# Designing a nanobody against a DeoR-type helix-turn-helix protein

Target, a bacterial HTH DeoR-type domain-containing protein: MDMTVWLEYFVEGLTAQLAEVRERGEQAIRRDMLVKEHMLSDRQARALAHILEHGSLTIKDFEGLCPDVNRRSLQRDLKTMVDLGLIVTEGETHQLCYRLAEGN

Starting nanobody: DVQLVESGGGLVQPGGSLRLSCAASGDISSFNEMGWYRQAPGKQRELVATINSRGNTDYADSVKGRFTISRDNAKNTVYLQMNSLRPEDTAVYYCNAAEYDDYDYNTDYWGQGTLVTVSS

Here is the predicted structure of the unmutated complex.
Amino acid sequence: MDMTVWLEYFVEGLTAQLAEVRERGEQAIRRDMLVKEHMLSDRQARALAHILEHGSLTIKDFEGLCPDVNRRSLQRDLKTMVDLGLIVTEGETHQLCYRLAEGN
Amino acid sequence: DVQLVESGGGLVQPGGSLRLSCAASGDISSFNEMGWYRQAPGKQRELVATINSRGNTDYADSVKGRFTISRDNAKNTVYLQMNSLRPEDTAVYYCNAAEYDDYDYNTDYWGQGTLVTVSS
Repeated sequence: MDMTVWLEYFVEGLTAQLAEVRERGEQAIRRDMLVKEHMLSDRQARALAHILEHGSLTIKDFEGLCPDVNRRSLQRDLKTMVDLGLIVTEGETHQLCYRLAEGN
Repeated sequence: DVQLVESGGGLVQPGGSLRLSCAASGDISSFNEMGWYRQAPGKQRELVATINSRGNTDYADSVKGRFTISRDNAKNTVYLQMNSLRPEDTAVYYCNAAEYDDYDYNTDYWGQGTLVTVSS
């Protein structure tokens, strides 16, 4: 019986699990650095976390993260993040979403 | 078609009070948010106060503690109570109603504006 194949399978599985843990840790550190660098509010940090995890954010997503906050306030939060160069808009009016800007 | 008509503007002395009214032609409970904006000459229009369909309010820092937004669904009217008025509150005040989609698109309806002048 060739034990080398089983050992390679085991190491490959362990490597995948460790890569997943490392990626989650790297995202948390990246989020915390960007929040501190740009002095983001708690709401803006929630928006950033969503973007890092899912790749994009709509205003509907943001309302779900902050259900007691008026949309105008949430739109202002996102505009500030765009003005800082942290995120960019993508798409047109009825498809508009927000993504992390290049270089972050 | 939605029409918004502001009233209650005028000339008032510093420290005085005014109440602005915004009467809507349609049912105001159907809007996601209503509010008041103002524009002084040569300046950009700025948010003053908003109220959403759940009753949550938001205010510009410059007016907190002095201005109160409210709504009366039975009268289809939104109010702005302005107390302790200052010369820097001088502006044309606009009523706004907004309908939202799932994206960053708002359909906004605006009134004609009502002038508020705060001067001795």

The site spans the target's helical residues I59, K60, E63, R71, R72, S73, Q75, R76, K79 and D83, loops D68–N70 and E92–Q95, and strand residue L96. Numbering runs sequentially along each chain, without an antibody scheme.

All structures and binding effects here are computed, not measured. Each round mutates the nanobody and compares the result with the best design so far. Mutations come in pairs, so their separate effects are inferences.

## Round 1: N56G and D108R

Problem: The starting nanobody has no reliable placement on the target, so its contacts are unknown. What follows from removing a CDR2 side chain with N56G and reversing a CDR3 charge with D108R?

Solution: The pair is predicted to weaken binding and is dropped. The placement stays uncertain, so contacts cannot explain why.

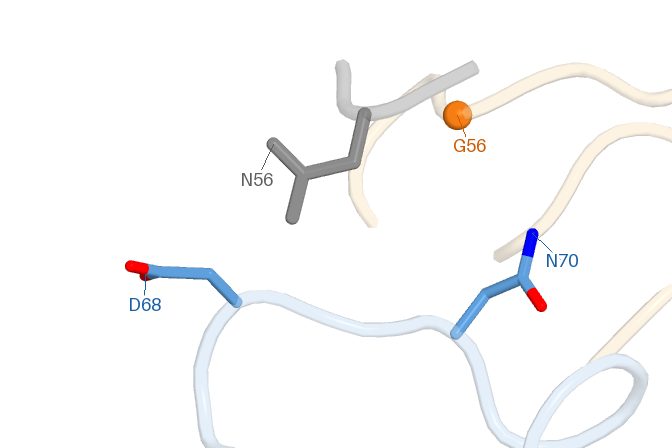
N56G near target D68 and N70, with the old side chain gray, the new orange and target residues blue. These views use one predicted model apiece and draw its polar contacts as dashes; only those that persist from model to model count as bonds in the text.

## Round 2: N56S and D102E

Problem: N56S shortens a polar CDR2 residue, and D102E lengthens a CDR3 acid. Neither has known partners yet. How does the design respond?

Solution: Predicted binding weakens, again without a trustworthy pose to interpret. The starting design stays.

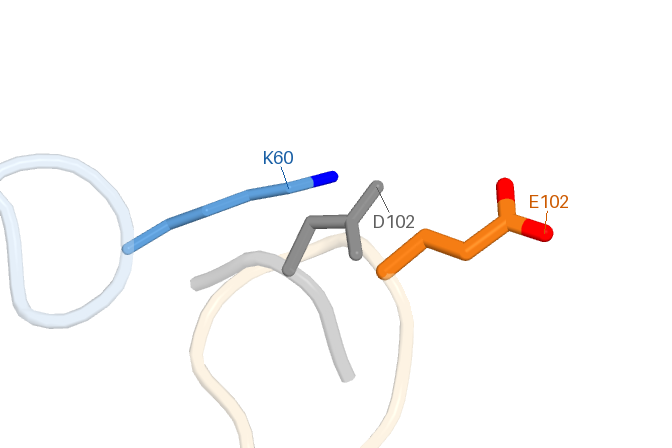
D102E near target K60, with the old binder overlaid on the new pose.

## Round 3: D101Q and Y103L

Problem: In the still unplaced CDR3, D101Q removes a charge and Y103L makes an aromatic residue aliphatic. What is the effect?

Solution: Binding is predicted to stay about the same. The pose remains unresolved, and neither mutation is kept.

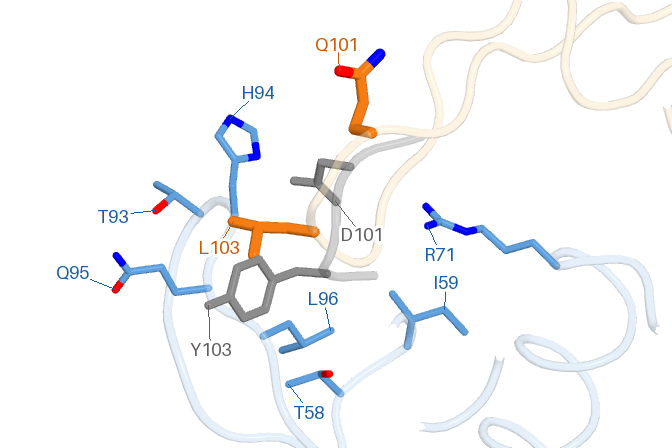
D101Q and Y103L with target I59, R71 and T93–L96.

## Round 4: D104G and N106D

Problem: D104G removes a CDR3 acid, and N106D adds one two positions along. Neither old residue has established contacts. What does moving the charge do?

Solution: It is predicted to strengthen binding greatly, and both mutations carry forward. A credible pose appears, with D106 forming salt bridges to target R71 and R72 and a hydrogen bond to Q75. G104 brushes target I59 and L96. The acid probably now faces complementary charge, while glycine fits a hydrophobic spot that suits aspartate poorly.

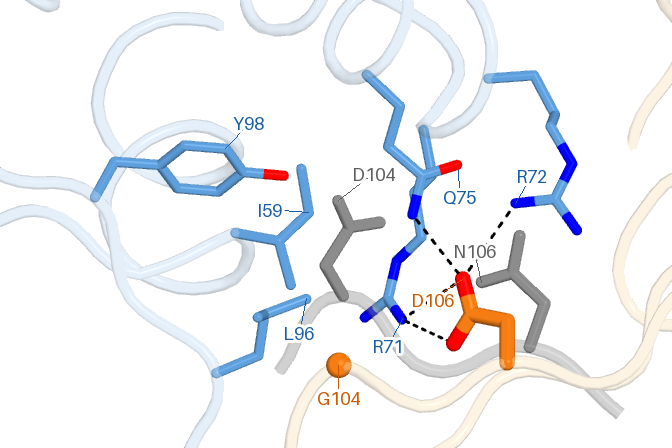
D104G and N106D with target I59, R71, R72, Q75 and L96.

## Round 5: D58F and D106L

Problem: In CDR2, D58 hydrogen-bonds to target S73, while D106 engages target R71, R72 and Q75. How do the hydrophobic replacements D58F and D106L compare?

Solution: Predicted binding weakens sharply, and the pair is rejected. The pose becomes unreliable, plausibly because neither new side chain can make these polar bonds.

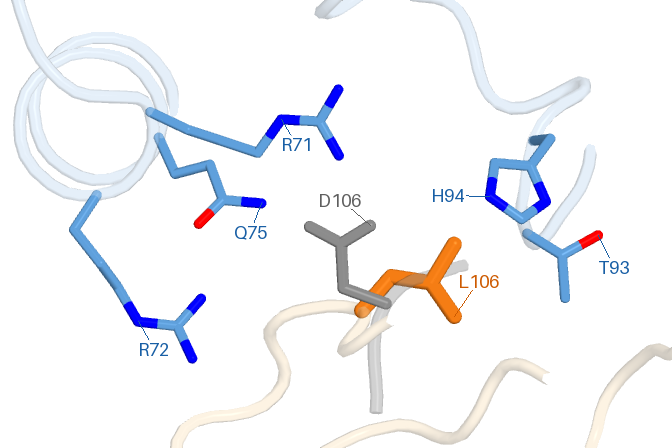
D106L with target R71, R72 and Q75.

## Round 6: Y103N and D108L

Problem: Y103 lies against target H94 and Q95, and its backbone bonds to Q95 and L96. D108 forms a salt bridge with target R72. What comes of Y103N and D108L?

Solution: Together they are predicted to strengthen binding, giving a new best design so far. N103 still rests on target H94 and Q95 and keeps the backbone pairing with L96, so the ring seems dispensable. L108 leans on target R72, which gains a hydrogen bond from binder Y37 but loses its salt bridge to D106. Arginine's long aliphatic stem may welcome a nonpolar neighbor.

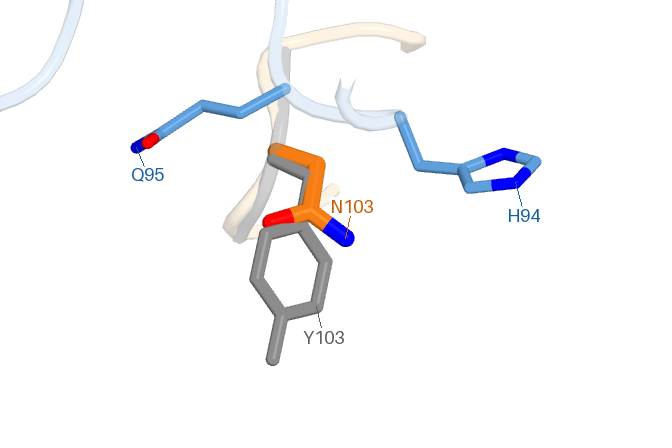
Y103N beside target H94 and Q95.

## Round 7: Y100M and N103D

Problem: In CDR3, Y100 rests against target R71, and N103 meets target H94, Q95 and L96. What happens with Y100M and N103D?

Solution: A large weakening of binding is predicted, so neither stays. M100 still touches target R71, but D103 only grazes K60 and H94 and loses the L96 pairing. The bonds from binder D101 to target R71 and binder D102 to target K60 also go. Another charge in this acidic loop may displace it.

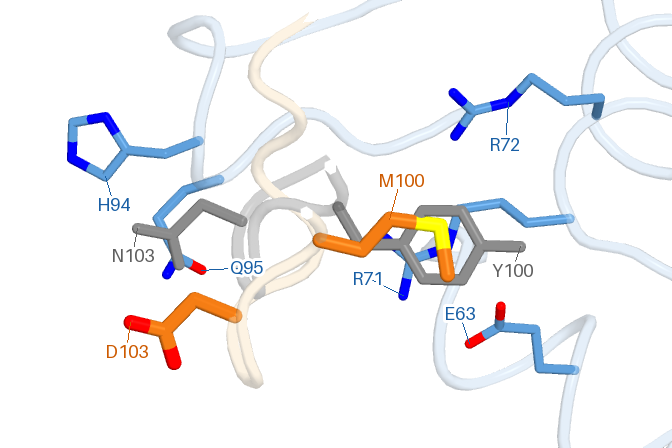
Y100M and N103D with target E63, R71, R72, H94 and Q95.

## Round 8: N96Y and G104I

Problem: Binder N96, at the base of CDR3, grazes target R72. G104 lightly meets target I59, R71, Q75 and L96. How does added bulk from N96Y and G104I fare?

Solution: The mutations are predicted to weaken binding and are discarded. Binder Y96 presses on target R72, and I104 on target I59 and L96, but N103 loses its Q95 contact and L96 pairing. The added packing seems to cost the loop its alignment.

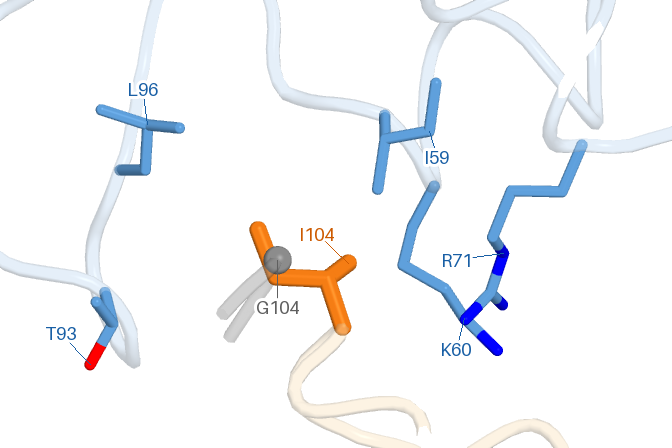
G104I with target I59, R71 and L96.

## Round 9: T50Y and N52Q

Problem: The CDR2 residues T50 and N52 both hydrogen-bond to target N70, and N52 also packs against it. What do the larger side chains of T50Y and N52Q do?

Solution: Binding is predicted to weaken greatly, and the pair is dropped. Y50 bonds and packs with target N70, but Q52 hardly reaches it. Binder E33 gains a bond to N70 while losing those to the backbone of target R71 and R72. Extra bulk probably disrupts a closely spaced polar network.

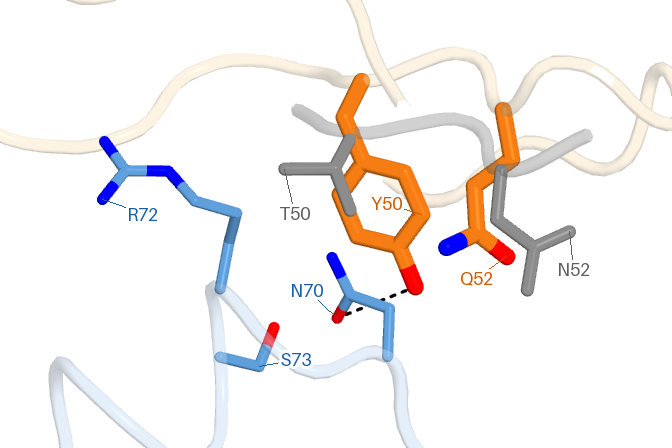
T50Y and N52Q with target N70, R72 and S73.

## Round 10: R54E and Y105S

Problem: R54 in CDR2 skims target P67, and Y105 in CDR3 lies on target Q95 and L96. What is the effect of R54E and Y105S?

Solution: Weaker binding is predicted, so neither is kept. E54 has no steady partner, and S105 shifts to target T93, bonding to its backbone. D106 regains its salt bridge to target R72, but the D102 bridge to target K60 and the N103 pairing with target L96 disappear. Serine may draw the loop out of position.

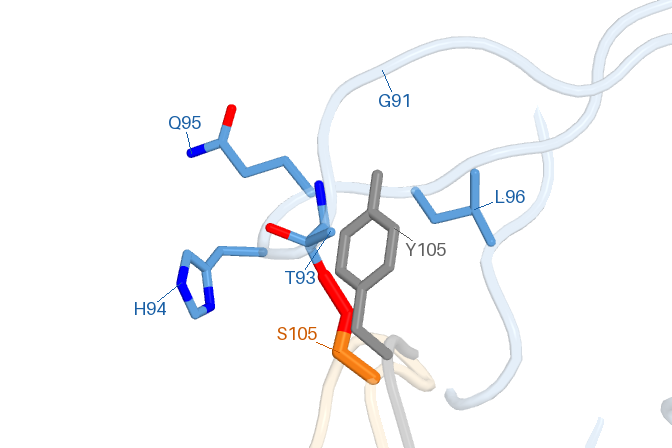
Y105S beside target T93–L96.

## Round 11: N56Q and G104A

Problem: The backbone of N56 bonds to target N70, and G104 sits lightly against the patch around target I59 and L96. How do N56Q and G104A, each one carbon larger, compare?

Solution: They are predicted to weaken binding and are set aside. Q56 keeps the backbone bond and A104 contacts target I59, but binder Y105 leaves target Q95 and L96. As with isoleucine, a side chain at 104 appears to disturb its neighbors.

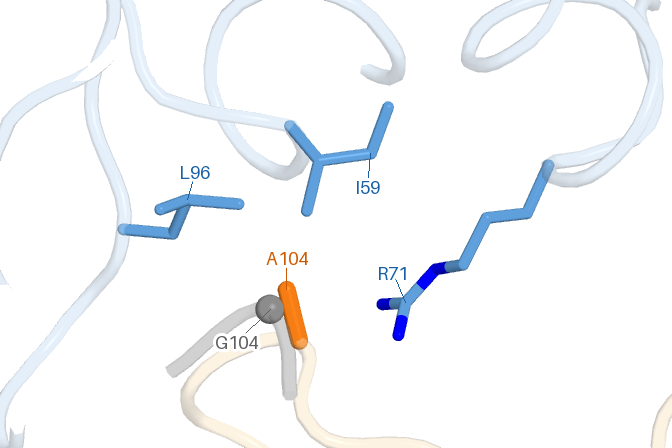
G104A with target I59, R71 and L96.

## Round 12: R54S and Y105H

Problem: R54 makes glancing contact with target P67, while Y105 covers target Q95 and L96. What results from R54S and Y105H?

Solution: Predicted binding strengthens, making this the best design so far. S54 has no lasting contact, and H105 only brushes target E92, T93, H94 and L96. These contacts do not explain the gain, though removing an arginine might ease repulsion from the basic site.

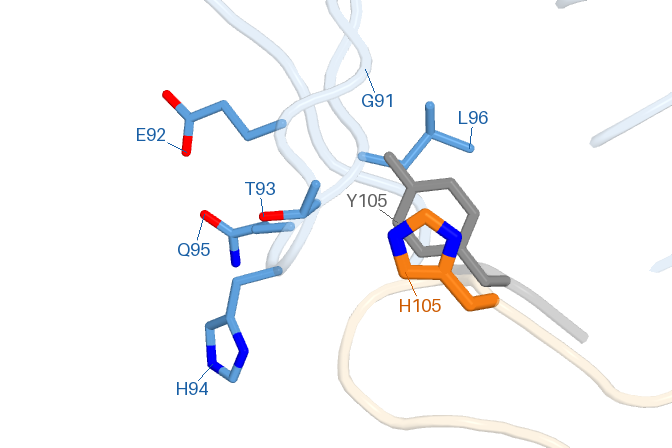
Y105H beside target E92–L96.

## Round 13: E33D and T50P

Problem: E33 in CDR1 lies against target N70 and R72 and bonds to the backbone of R71 and R72. T50 now just grazes target N70, R72 and S73. What do E33D and T50P change?

Solution: They are predicted to weaken binding severely and are rejected. D33 bonds to target N70 instead of the arginine backbones. P50 presses on N70 and R72, and binder N52 loses its hold on N70. Aspartate is probably too short, and proline may distort the strand.

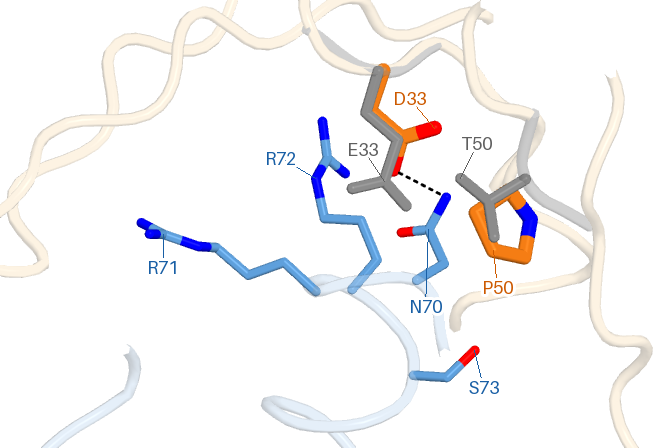
E33D and T50P with target N70–S73.

## Round 14: N52D and A98L

Problem: N52 bonds and packs with target N70, and binder A98 in CDR3 sits lightly against target R72. How does the design take N52D and A98L?

Solution: Predicted binding weakens steeply, no dependable pose remains, and both are dropped. Aspartate lacks asparagine's side-chain hydrogen-bond donor, and leucine may crowd target R72. Either could be responsible.

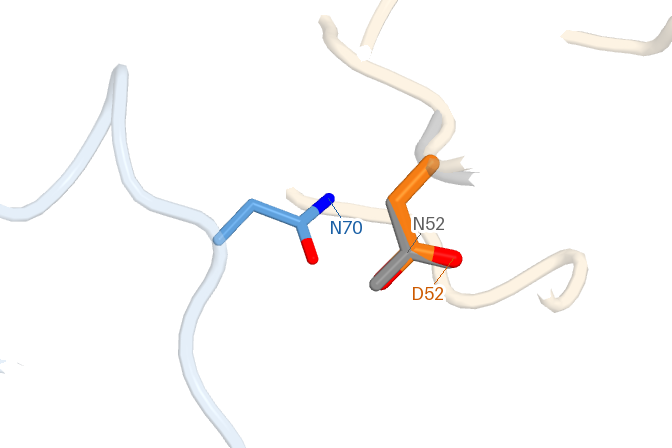
N52D near target N70, overlaid on the earlier design's pose.

## Round 15: I51L and Y100I

Problem: I51 in CDR2 grazes target N70, and Y100 rests on target R71. What follows from I51L and Y100I?

Solution: The pair is predicted to weaken binding and is not kept. Both contacts persist, but binder D58 loses its bond to the backbone of target N70. Isoleucine, like methionine, also lacks a ring to stack against arginine, which may contribute.

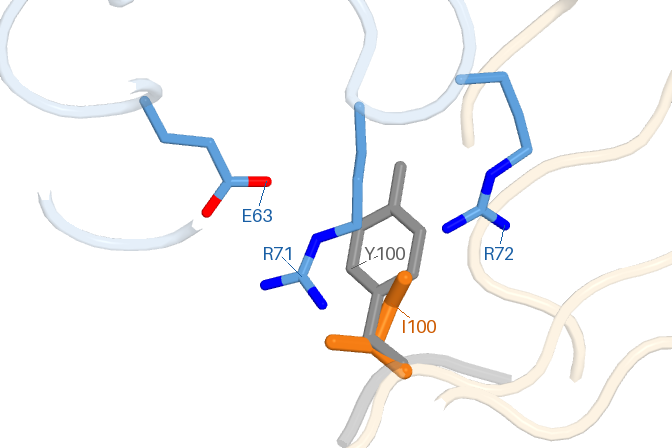
Y100I with target E63, R71 and R72.

## Round 16: D58N and D101E

Problem: D58 nestles against target V69, N70 and S73, bonding to S73 and the N70 backbone. The backbone of D101 bonds to target R71. What do D58N and D101E do?

Solution: Much weaker binding is predicted, with no reliable pose, and the pair is discarded. Position 58 may need a charged hydrogen-bond acceptor, although the longer E101 could also unsettle CDR3.

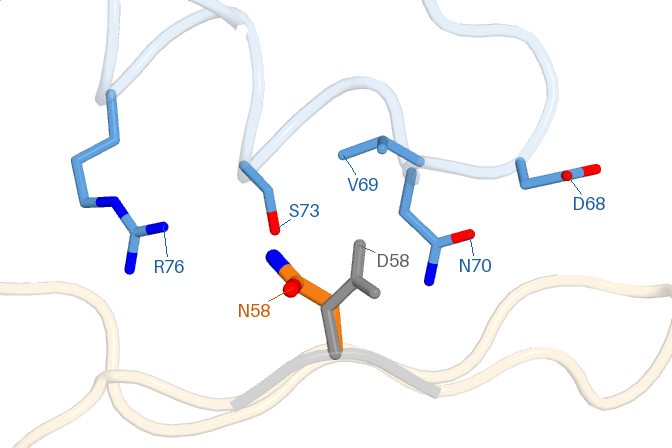
D58N with target D68–N70, S73 and R76, overlaid on the earlier design's pose.

## Round 17: A98Y and H105E

Problem: Binder A98 lightly touches target R72, and H105 skirts target E92–H94 and L96. How do A98Y and H105E fare?

Solution: Binding is predicted to weaken markedly, and neither stays. The pose is again uncertain. Tyrosine may be too large at 98, as leucine may have been, and E105 could repel target E92.

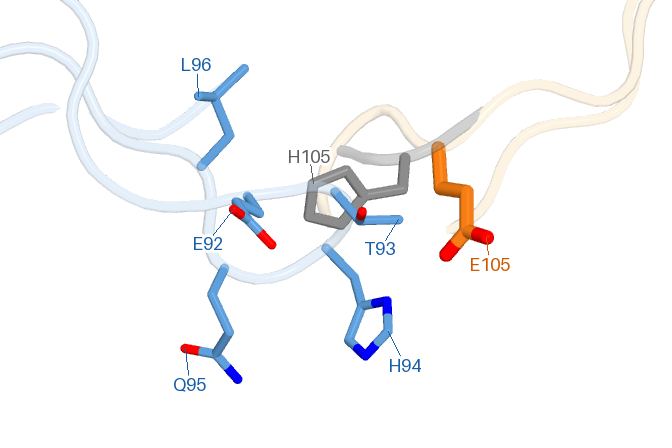
H105E beside target E92–L96.

## Round 18: D58L and N103I

Problem: D58 bonds to target N70 and S73. N103 touches target Q95 and pairs backbones with L96. What happens with D58L and N103I?

Solution: The prediction is a large weakening of binding without a settled pose, so both are rejected. Leucine cannot make aspartate's side-chain bonds, and branched isoleucine may hinder the backbone pairing.

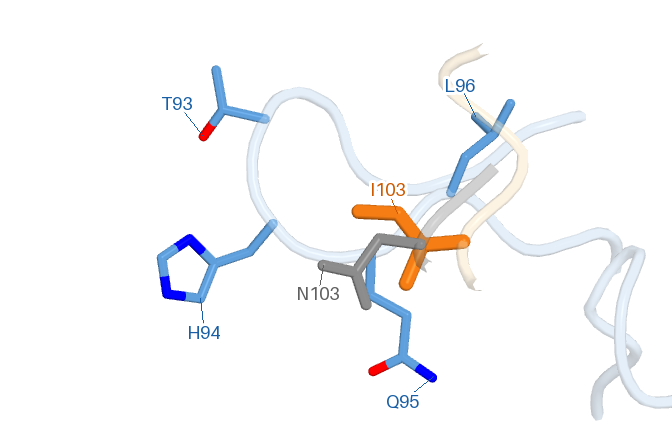
N103I beside target T93–L96.

## Round 19: D58F and N103Y

Problem: D58 holds target N70 and S73, and N103 meets target Q95 and L96. What is the effect of the aromatic pair D58F and N103Y?

Solution: Predicted binding weakens greatly, the placement becomes unreliable, and the pair is dropped. Y103 supported a credible pose in round 4, whereas every variant lacking D58 loses one, so D58F is the likelier cause.

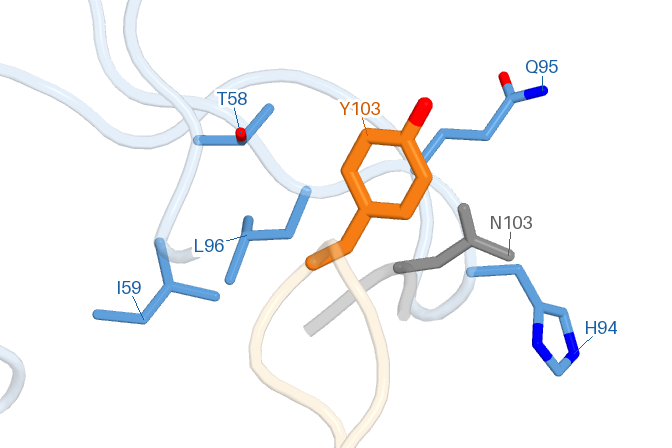
N103Y with target I59 and H94–L96.

## What this target wants from a binder

The best design overall comes from round 12 and carries R54S, Y103N, D104G, Y105H, N106D and D108L. It has a confidently modelled interface and is predicted to bind far more strongly than the start.

Final nanobody: DVQLVESGGGLVQPGGSLRLSCAASGDISSFNEMGWYRQAPGKQRELVATINSSGNTDYADSVKGRFTISRDNAKNTVYLQMNSLRPEDTAVYYCNAAEYDDNGHDTLYWGQGTLVTVSS

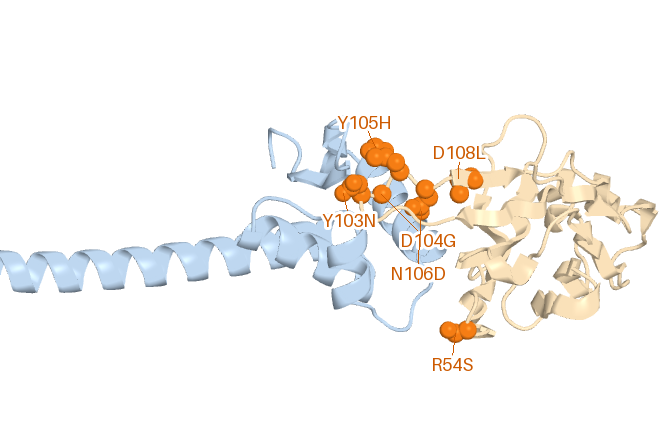
The final complex, with the target pale blue, the binder pale orange and side chains that differ from the start as orange spheres.

The predictions favor well-placed acids facing the target's basic residues. In the final model, binder D106 forms salt bridges with target R71 and R72, and D102 with target K60. Binder E33 has the length to reach the backbone of both arginines. Aromatic Y100 and the D101 backbone also hold target R71, while framework L47 lies against target R72, S73 and R76.

Around target N70, they favor short polar side chains. Binder N52, N56 and D58 all hydrogen-bond to it, with N56 also reaching the target's D68 backbone and D58 reaching S73.

Near the target's L96 strand, they favor preserving backbone pairing, with asparagine at binder position 103, glycine at 104 and histidine at 105.

Although no mutation is tested alone, the predictions argue against replacing binder D58 or D106, shortening E33, altering T50 or N52, losing the Y100 ring, enlarging A98 or G104, and placing acids at 103 or 105. Added contacts tend not to help when they displace the existing hydrogen bonds.